# A minibinder for dihydroneopterin aldolase, one mutation at a time

Our target was dihydroneopterin aldolase from Campylobacteraceae.

Target sequence: MISVFIENLEFETIIGLLDFERIEKQKITVQAEFRAKEFVDYAKTCEFIQAKFDKKKFGTVESALEYFKTKFKKKFPTLEYFYMKISKVDIIPNAIVGAKIQKFY

Starting binder sequence: GEEEERRRDEEQIALLVYYARQLRAAQRRNTEDPGLEGEVDAVVAKIRRLAEVATPANRMAVLMLLNRSRRHRRRMEARANQ

This is the structural model for those sequences.
């Protein structure tokens, strides 16, 4: 079975709990992978991810990961494998930090 | 006291948002014109002066802006070496 992947979807969004972070957008990168019988349109999926970040203005990377896990299983009921990694690139000198989720169904 | 510290925190947040927007604009112009690095440097100097008096609540936000400036400088240096 073929996996569809997104490798470095990069955009600015409101994320984080600091007062400054609630006002000023910061750059993140998103990596994701899907294994499903349904057709996973990676262009539309990238648009969906960006639109939801823009709309939800997530407080934590962890809450965003849980949100997308739930949404993508509903969107793709045959999903066998889901992976997502969200990285903040401005937080630590000389490091990129974030969180990831991996789910086998 | 706590009221003065809270007021200072809020004043610094406003200044940080202002500097963040100035930094973004200067970096955009510098990306288009490498000769404009001085404009970026001028904004970074303001942020460094704020860092010297940053309240504990604002320390991470200052570091985020300084890290942003460092990554921009690295990108510009990499372009110059191509």

None of these binders was made or assayed, so every structure and binding effect here is a prediction.

## Around the target's Leu18 and Asp19

Let's begin with M60D, in the binder's third helix, where Met60 rested against the target's Leu18. In silico, this mutation lowered affinity. The variant had no dependable bound structure, but a reasonable guess is that a short, charged aspartate made a poor partner for leucine.

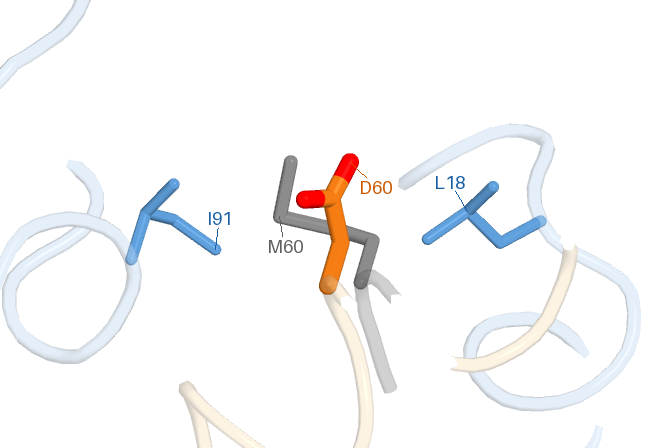
M60D beside the target's Leu18 and Ile91, with the old side chain in gray, the new one in orange and target residues in blue. These views use one predicted model apiece and draw its polar contacts as dashes; a bond that most other predictions lack is treated as absent in the text.

Over in the binder's first helix, I13L replaced an isoleucine that touched the target's Asp19. When it was evaluated for binding, the computed call was favorable. Leu13 kept that contact and also reached the target's Phe20 and Ile23, perhaps because leucine branches farther from the backbone and fitted this nonpolar patch better. I13L was carried forward.

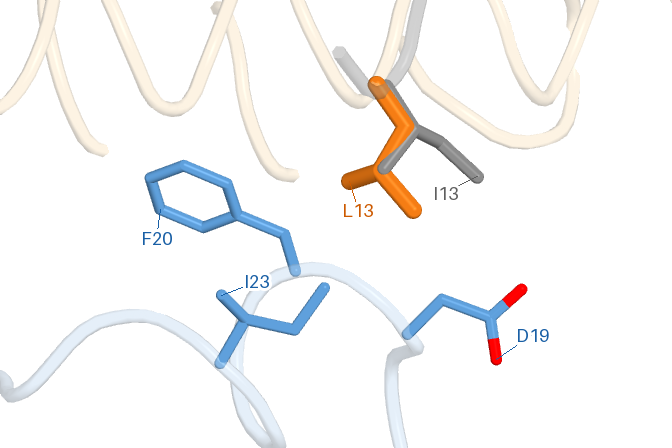
I13L with the target's Asp19, Phe20 and Ile23.

## Near the target's Glu24 and Asp90, and the binder surface beyond

R68G removed the side chain of the binder's Arg68, which formed a salt bridge with the target's Asp90. Placed in the best design so far, it seemed highly unfavorable to predicted binding. No convincing complex emerged. Glycine presumably cost the charge pair, and its flexibility may also have loosened the helix.

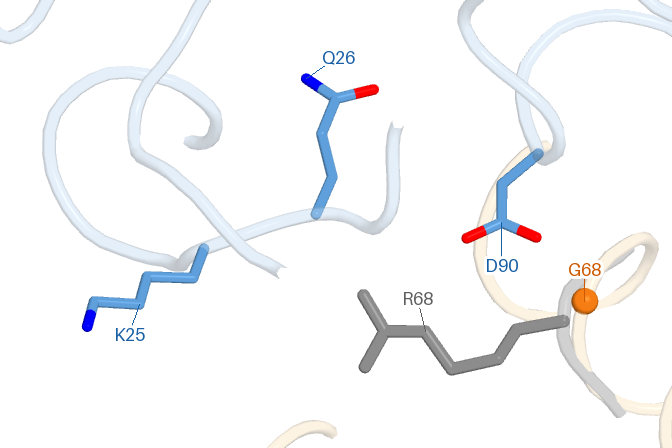
R68G laid onto the earlier design's pose, with the target's Lys25, Gln26 and Asp90.

Now consider Y18E, at a tyrosine in the binder's first helix that had no lasting contact with the target. This variant probably bound better, according to the prediction. Glu18 made no lasting contact either. Meanwhile, the binder's Arg21 lost its salt bridge to the target's Glu24, and the binder's Arg24 lost both a salt bridge to the target's Glu12 and a hydrogen bond to its Lys25 backbone. So the contacts did not explain the gain. Y18E was kept alongside I13L.

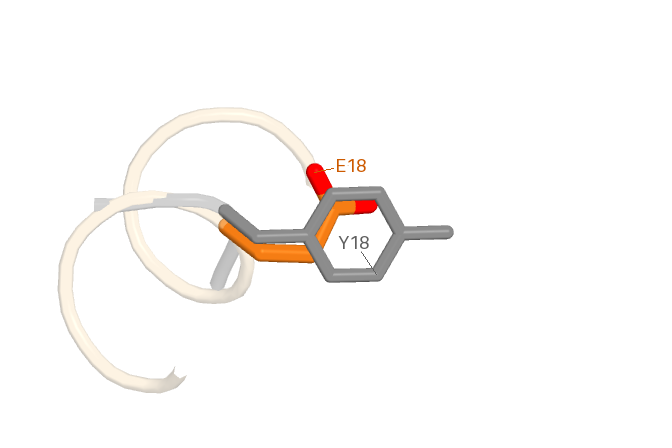
Y18E, with no target residue near enough to be drawn.

With R68N we returned to the binder's Arg68, which by then paired with the target's Glu24 and Asp90 and hydrogen-bonded to its Lys25 backbone. Given this mutation, the variant was expected to bind far more weakly than the best design so far. It could not be placed reliably. Asparagine can form hydrogen bonds, but it likely lacked the reach and charge to serve those partners.

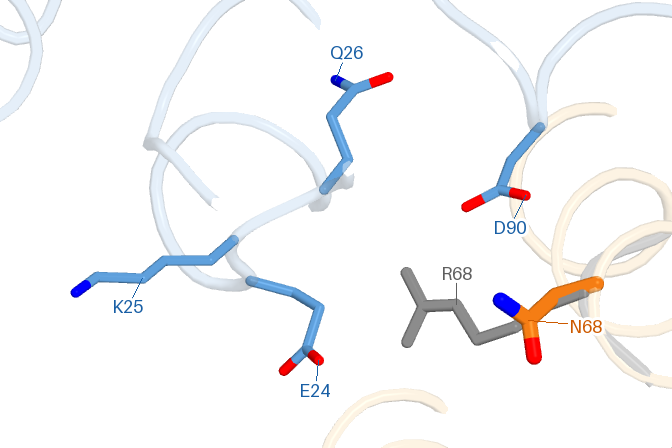
R68N superimposed on the earlier design's pose, with the target's Glu24, Lys25, Gln26 and Asp90.

M64Y put an aromatic ring where the binder's Met64 nestled among the target's Phe20, Glu21, Gln26 and Ile91. The change seemed to hurt predicted binding badly. The bound arrangement was uncertain, but a flexible methionine may have fitted a space that a broad, rigid tyrosine could not.

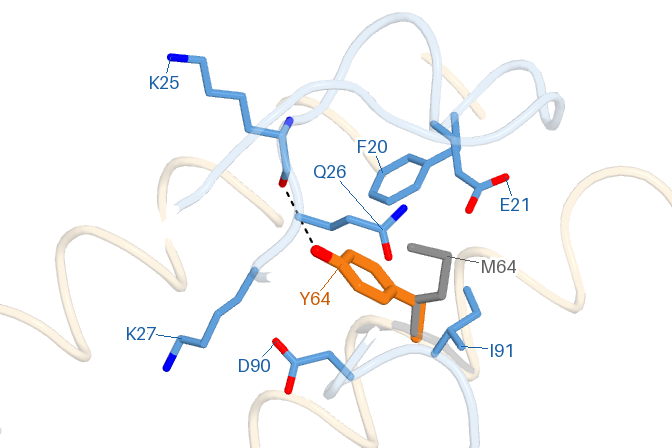
M64Y amid the target's Phe20, Glu21, Lys25, Gln26, Lys27, Asp90 and Ile91.

R68E reversed the charge of the binder's Arg68, the partner of the target's Glu24, Asp90 and Lys25 backbone. In silico, affinity fell sharply, and there was no trustworthy complex to inspect. Repulsion between acids may have contributed, although the loss of arginine's long, positive side chain would account for glycine, asparagine and glutamate alike.

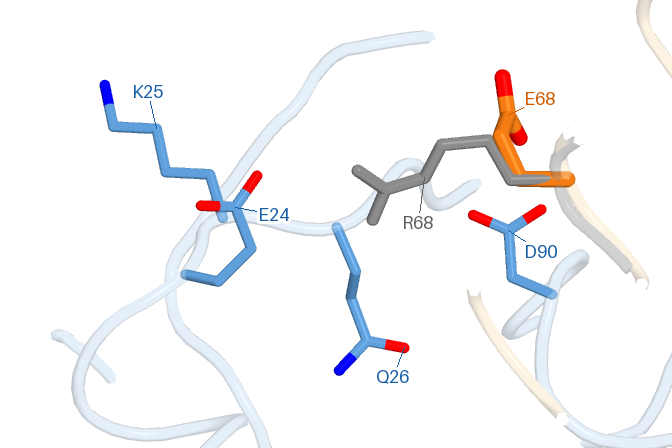
R68E laid onto the earlier design's pose, with the target's Glu24, Lys25, Gln26 and Asp90.

## From the target's Phe20 to its Val89 loop

A61G took the methyl group off the binder's Ala61, which lay against the target's Phe20. Here the computed call on binding was neutral. Gly61 only grazed the ring, suggesting that the methyl contact had contributed little. Alanine stayed.

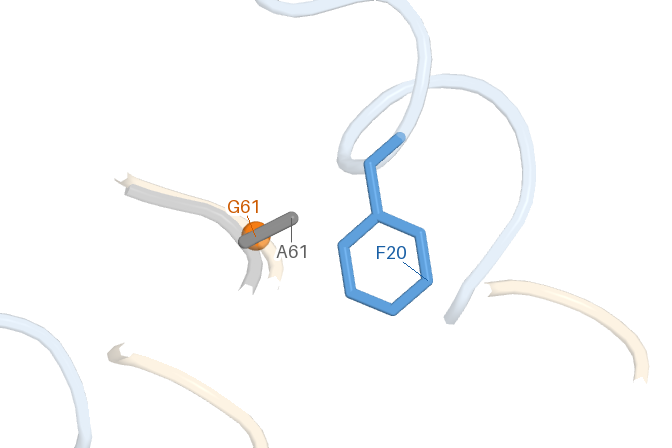
A61G next to the target's Phe20.

Farther along the third helix, R71M replaced the binder's Arg71, which leaned on the target's Val89. In the best design so far, it appeared unfavorable to modelled binding. Met71 found no steady partner, and three other binder residues let go of something: Met64 of the target's Gln26, Asn67 of its Ile91 backbone, and Arg68 of its Asp90. The effect may therefore have spread along the helix.

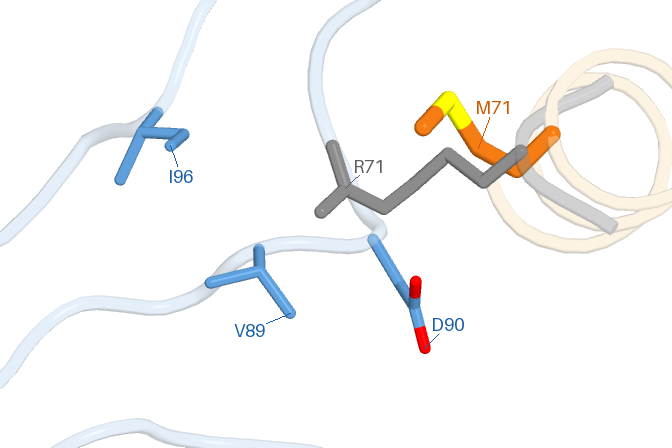
R71M with the target's Val89, Asp90 and Ile96.

What about R74H, where the binder's Arg74 just brushed the target's Asn94? This variant was predicted to bind about equally well. His74 had no persistent target contact, and presumably there had been little to lose. The mutation was not kept.

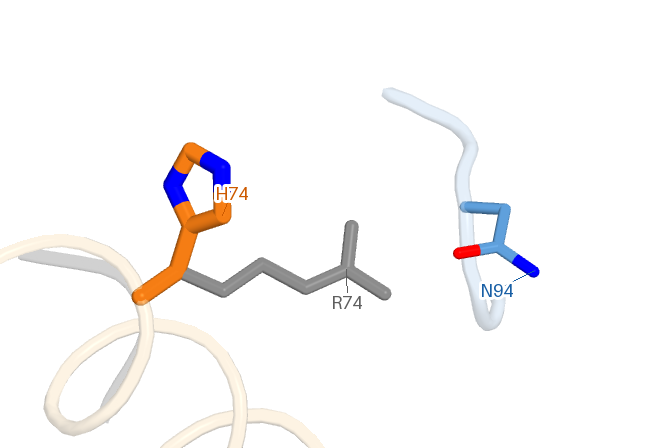
R74H near the target's Asn94.

N67A trimmed the binder's Asn67, which hydrogen-bonded to the backbone of the target's Asp90 and Ile91 and touched its Pro93. With this mutation, binding was expected to fall short of the best design so far. Ala67 still sat against the target's Asp90 and Pro93, but the hydrogen bonds were gone. Loops often leave backbone groups exposed, which is probably why an amide suited this spot.

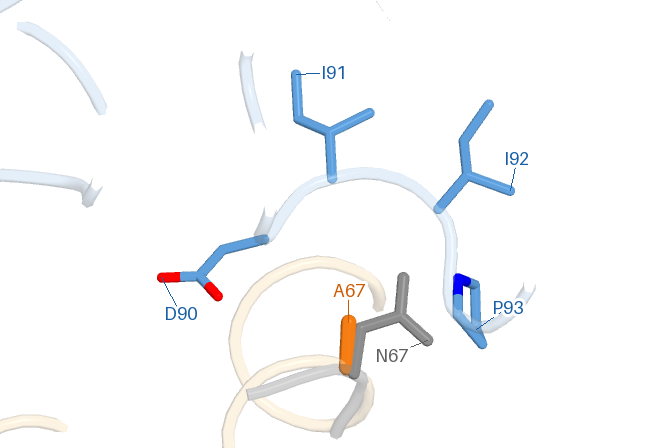
N67A with the target's Asp90, Ile91, Ile92 and Pro93.

R71G revisited the binder's Arg71 and its contact with the target's Val89. This change seemed to hurt computed affinity. Like methionine, Gly71 made no sustained contact. Since neither a long neutral side chain nor a bare backbone could stand in, arginine's particular shape or charge may have mattered.

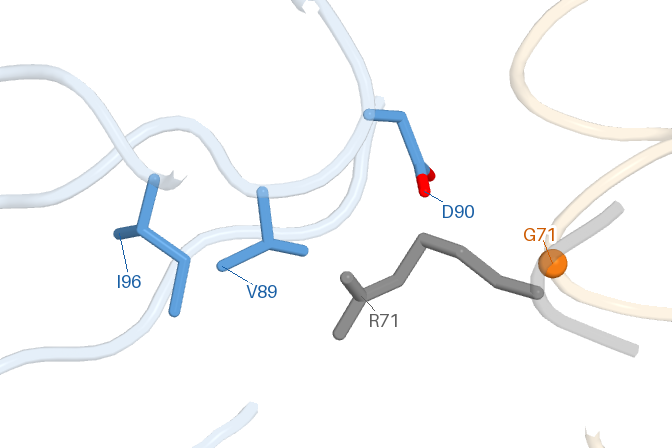
R71G with the target's Val89, Asp90 and Ile96.

## The two helices flanking the target's Phe20

L65N placed a polar amide where Leu65, in the binder's third helix, met the target's Phe20. In silico, it lowered affinity a great deal, leaving no well-defined complex. The likely lesson is that asparagine, which needs hydrogen-bonding partners, was a poor cover for an aromatic ring.

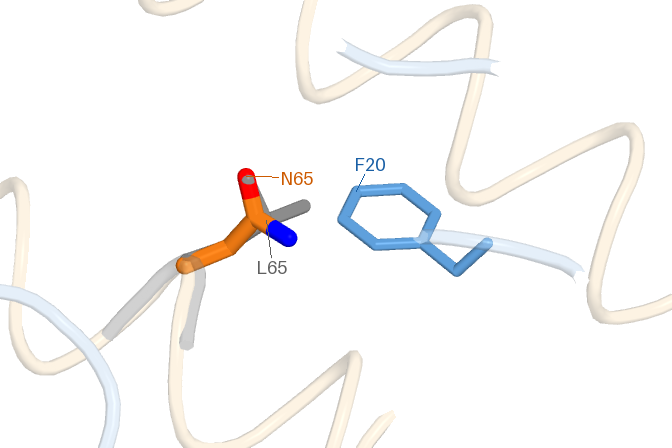
L65N superimposed on the earlier design's pose, with the target's Phe20.

Across in the first helix, L13K replaced the binder's Leu13, which touched the target's Asp19, Phe20 and Ile23. The predicted effect on binding was strongly unfavorable, and the binder's placement was uncertain. You might have expected lysine to pair with that aspartate, but putting a charge against the two nonpolar neighbors plausibly cost more.

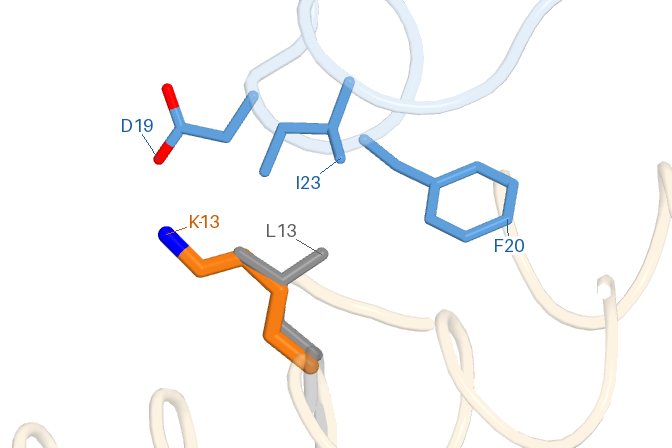
L13K with the target's Asp19, Phe20 and Ile23.

A20E enlarged the binder's Ala20, which sat against the target's Phe20 and Glu24. Added to the best design so far, it seemed very unfavorable to modelled binding. No reliable bound structure resulted. Glutamate could have crowded the ring, repelled the target's Glu24, or both.

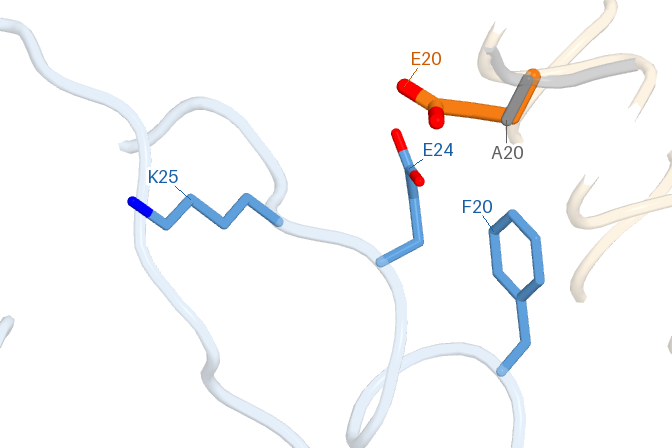
A20E with the target's Phe20, Glu24 and Lys25.

## Beside the target's Pro93 and Ile23

L63Q changed Leu63, in the binder's third helix, which only skimmed the target's Asp90. By the prediction, this variant probably bound better. Gln63 made just glancing contact with the target's Asp90 and Pro93, while the binder's Met64 gained a contact with that aspartate. A polar side chain may have suited this edge and let its neighbor settle closer. L63Q was carried forward.

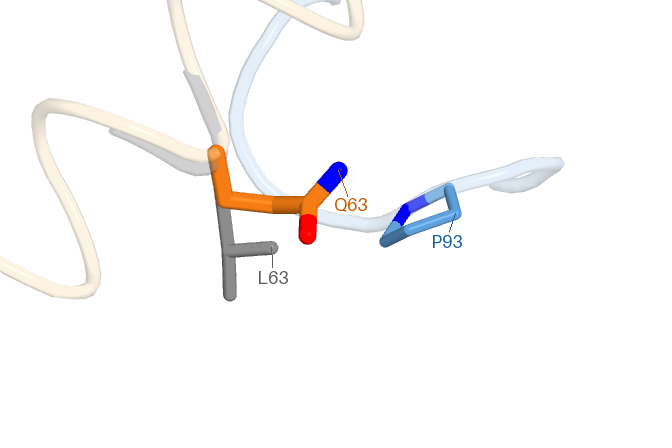
L63Q near the target's Pro93.

L13N put asparagine in place of the binder's Leu13, still lying against the target's Asp19, Phe20 and Ile23. Given this mutation, binding was expected to fall far short of the best design so far. The variant lacked a credible pose. Together with lysine and isoleucine, it suggested that this position called for a nonpolar side chain of suitable shape.

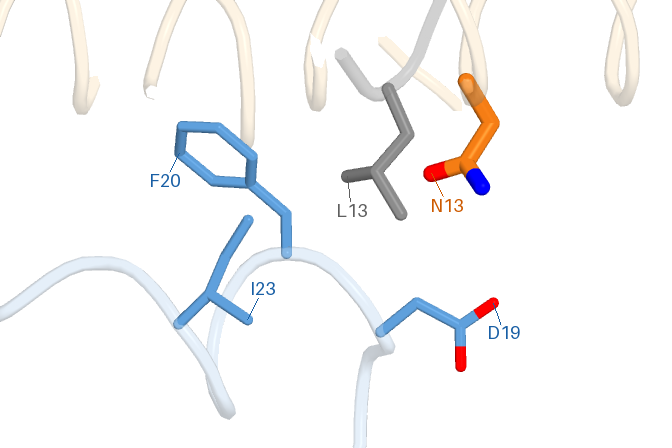
L13N with the target's Asp19, Phe20 and Ile23.

## The interface as a whole

The best design overall carried I13L, Y18E and L63Q. It was predicted to bind far better than the start, with a confidently modelled interface.

Final binder sequence: GEEEERRRDEEQLALLVEYARQLRAAQRRNTEDPGLEGEVDAVVAKIRRLAEVATPANRMAVQMLLNRSRRHRRRMEARANQ

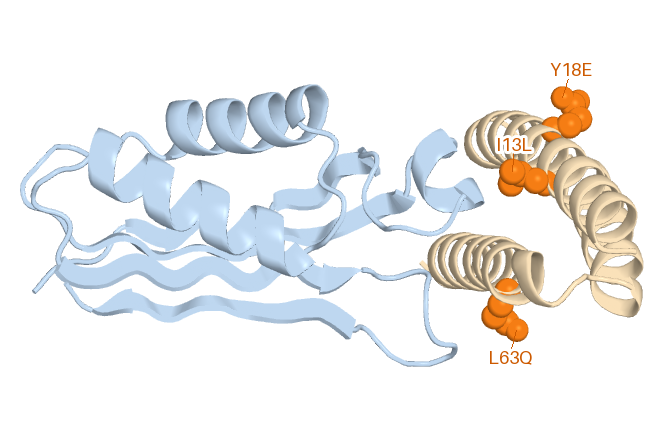
The whole final complex, with the target in pale blue, the binder in pale orange and the side chains that differ from the start as orange spheres.

So what did this target want? The predictions favored a nonpolar cradle for its Phe20: leucine at binder positions 13 and 65, flexible methionine at 64 and small alanine at 20. The binder's Leu16 and Val17 also lined that cradle but were never varied, and methionine at 60 was preferred to aspartate against the target's Leu18.

Beside this patch, the predictions favored the binder's Arg68 to span the target's Glu24 and Asp90, Asn67 to hydrogen-bond to the target's loop backbone, and Arg71 to lie against the target's Val89. Outside the main contacts, they preferred glutamate at binder position 18 and glutamine at 63, while 61 and 74 each tolerated the one substitution tried.

For your own binder, the predictions argued against polar, charged or bulkier replacements in the cradle, and against giving up the amide at 67 or the arginines at 68 and 71.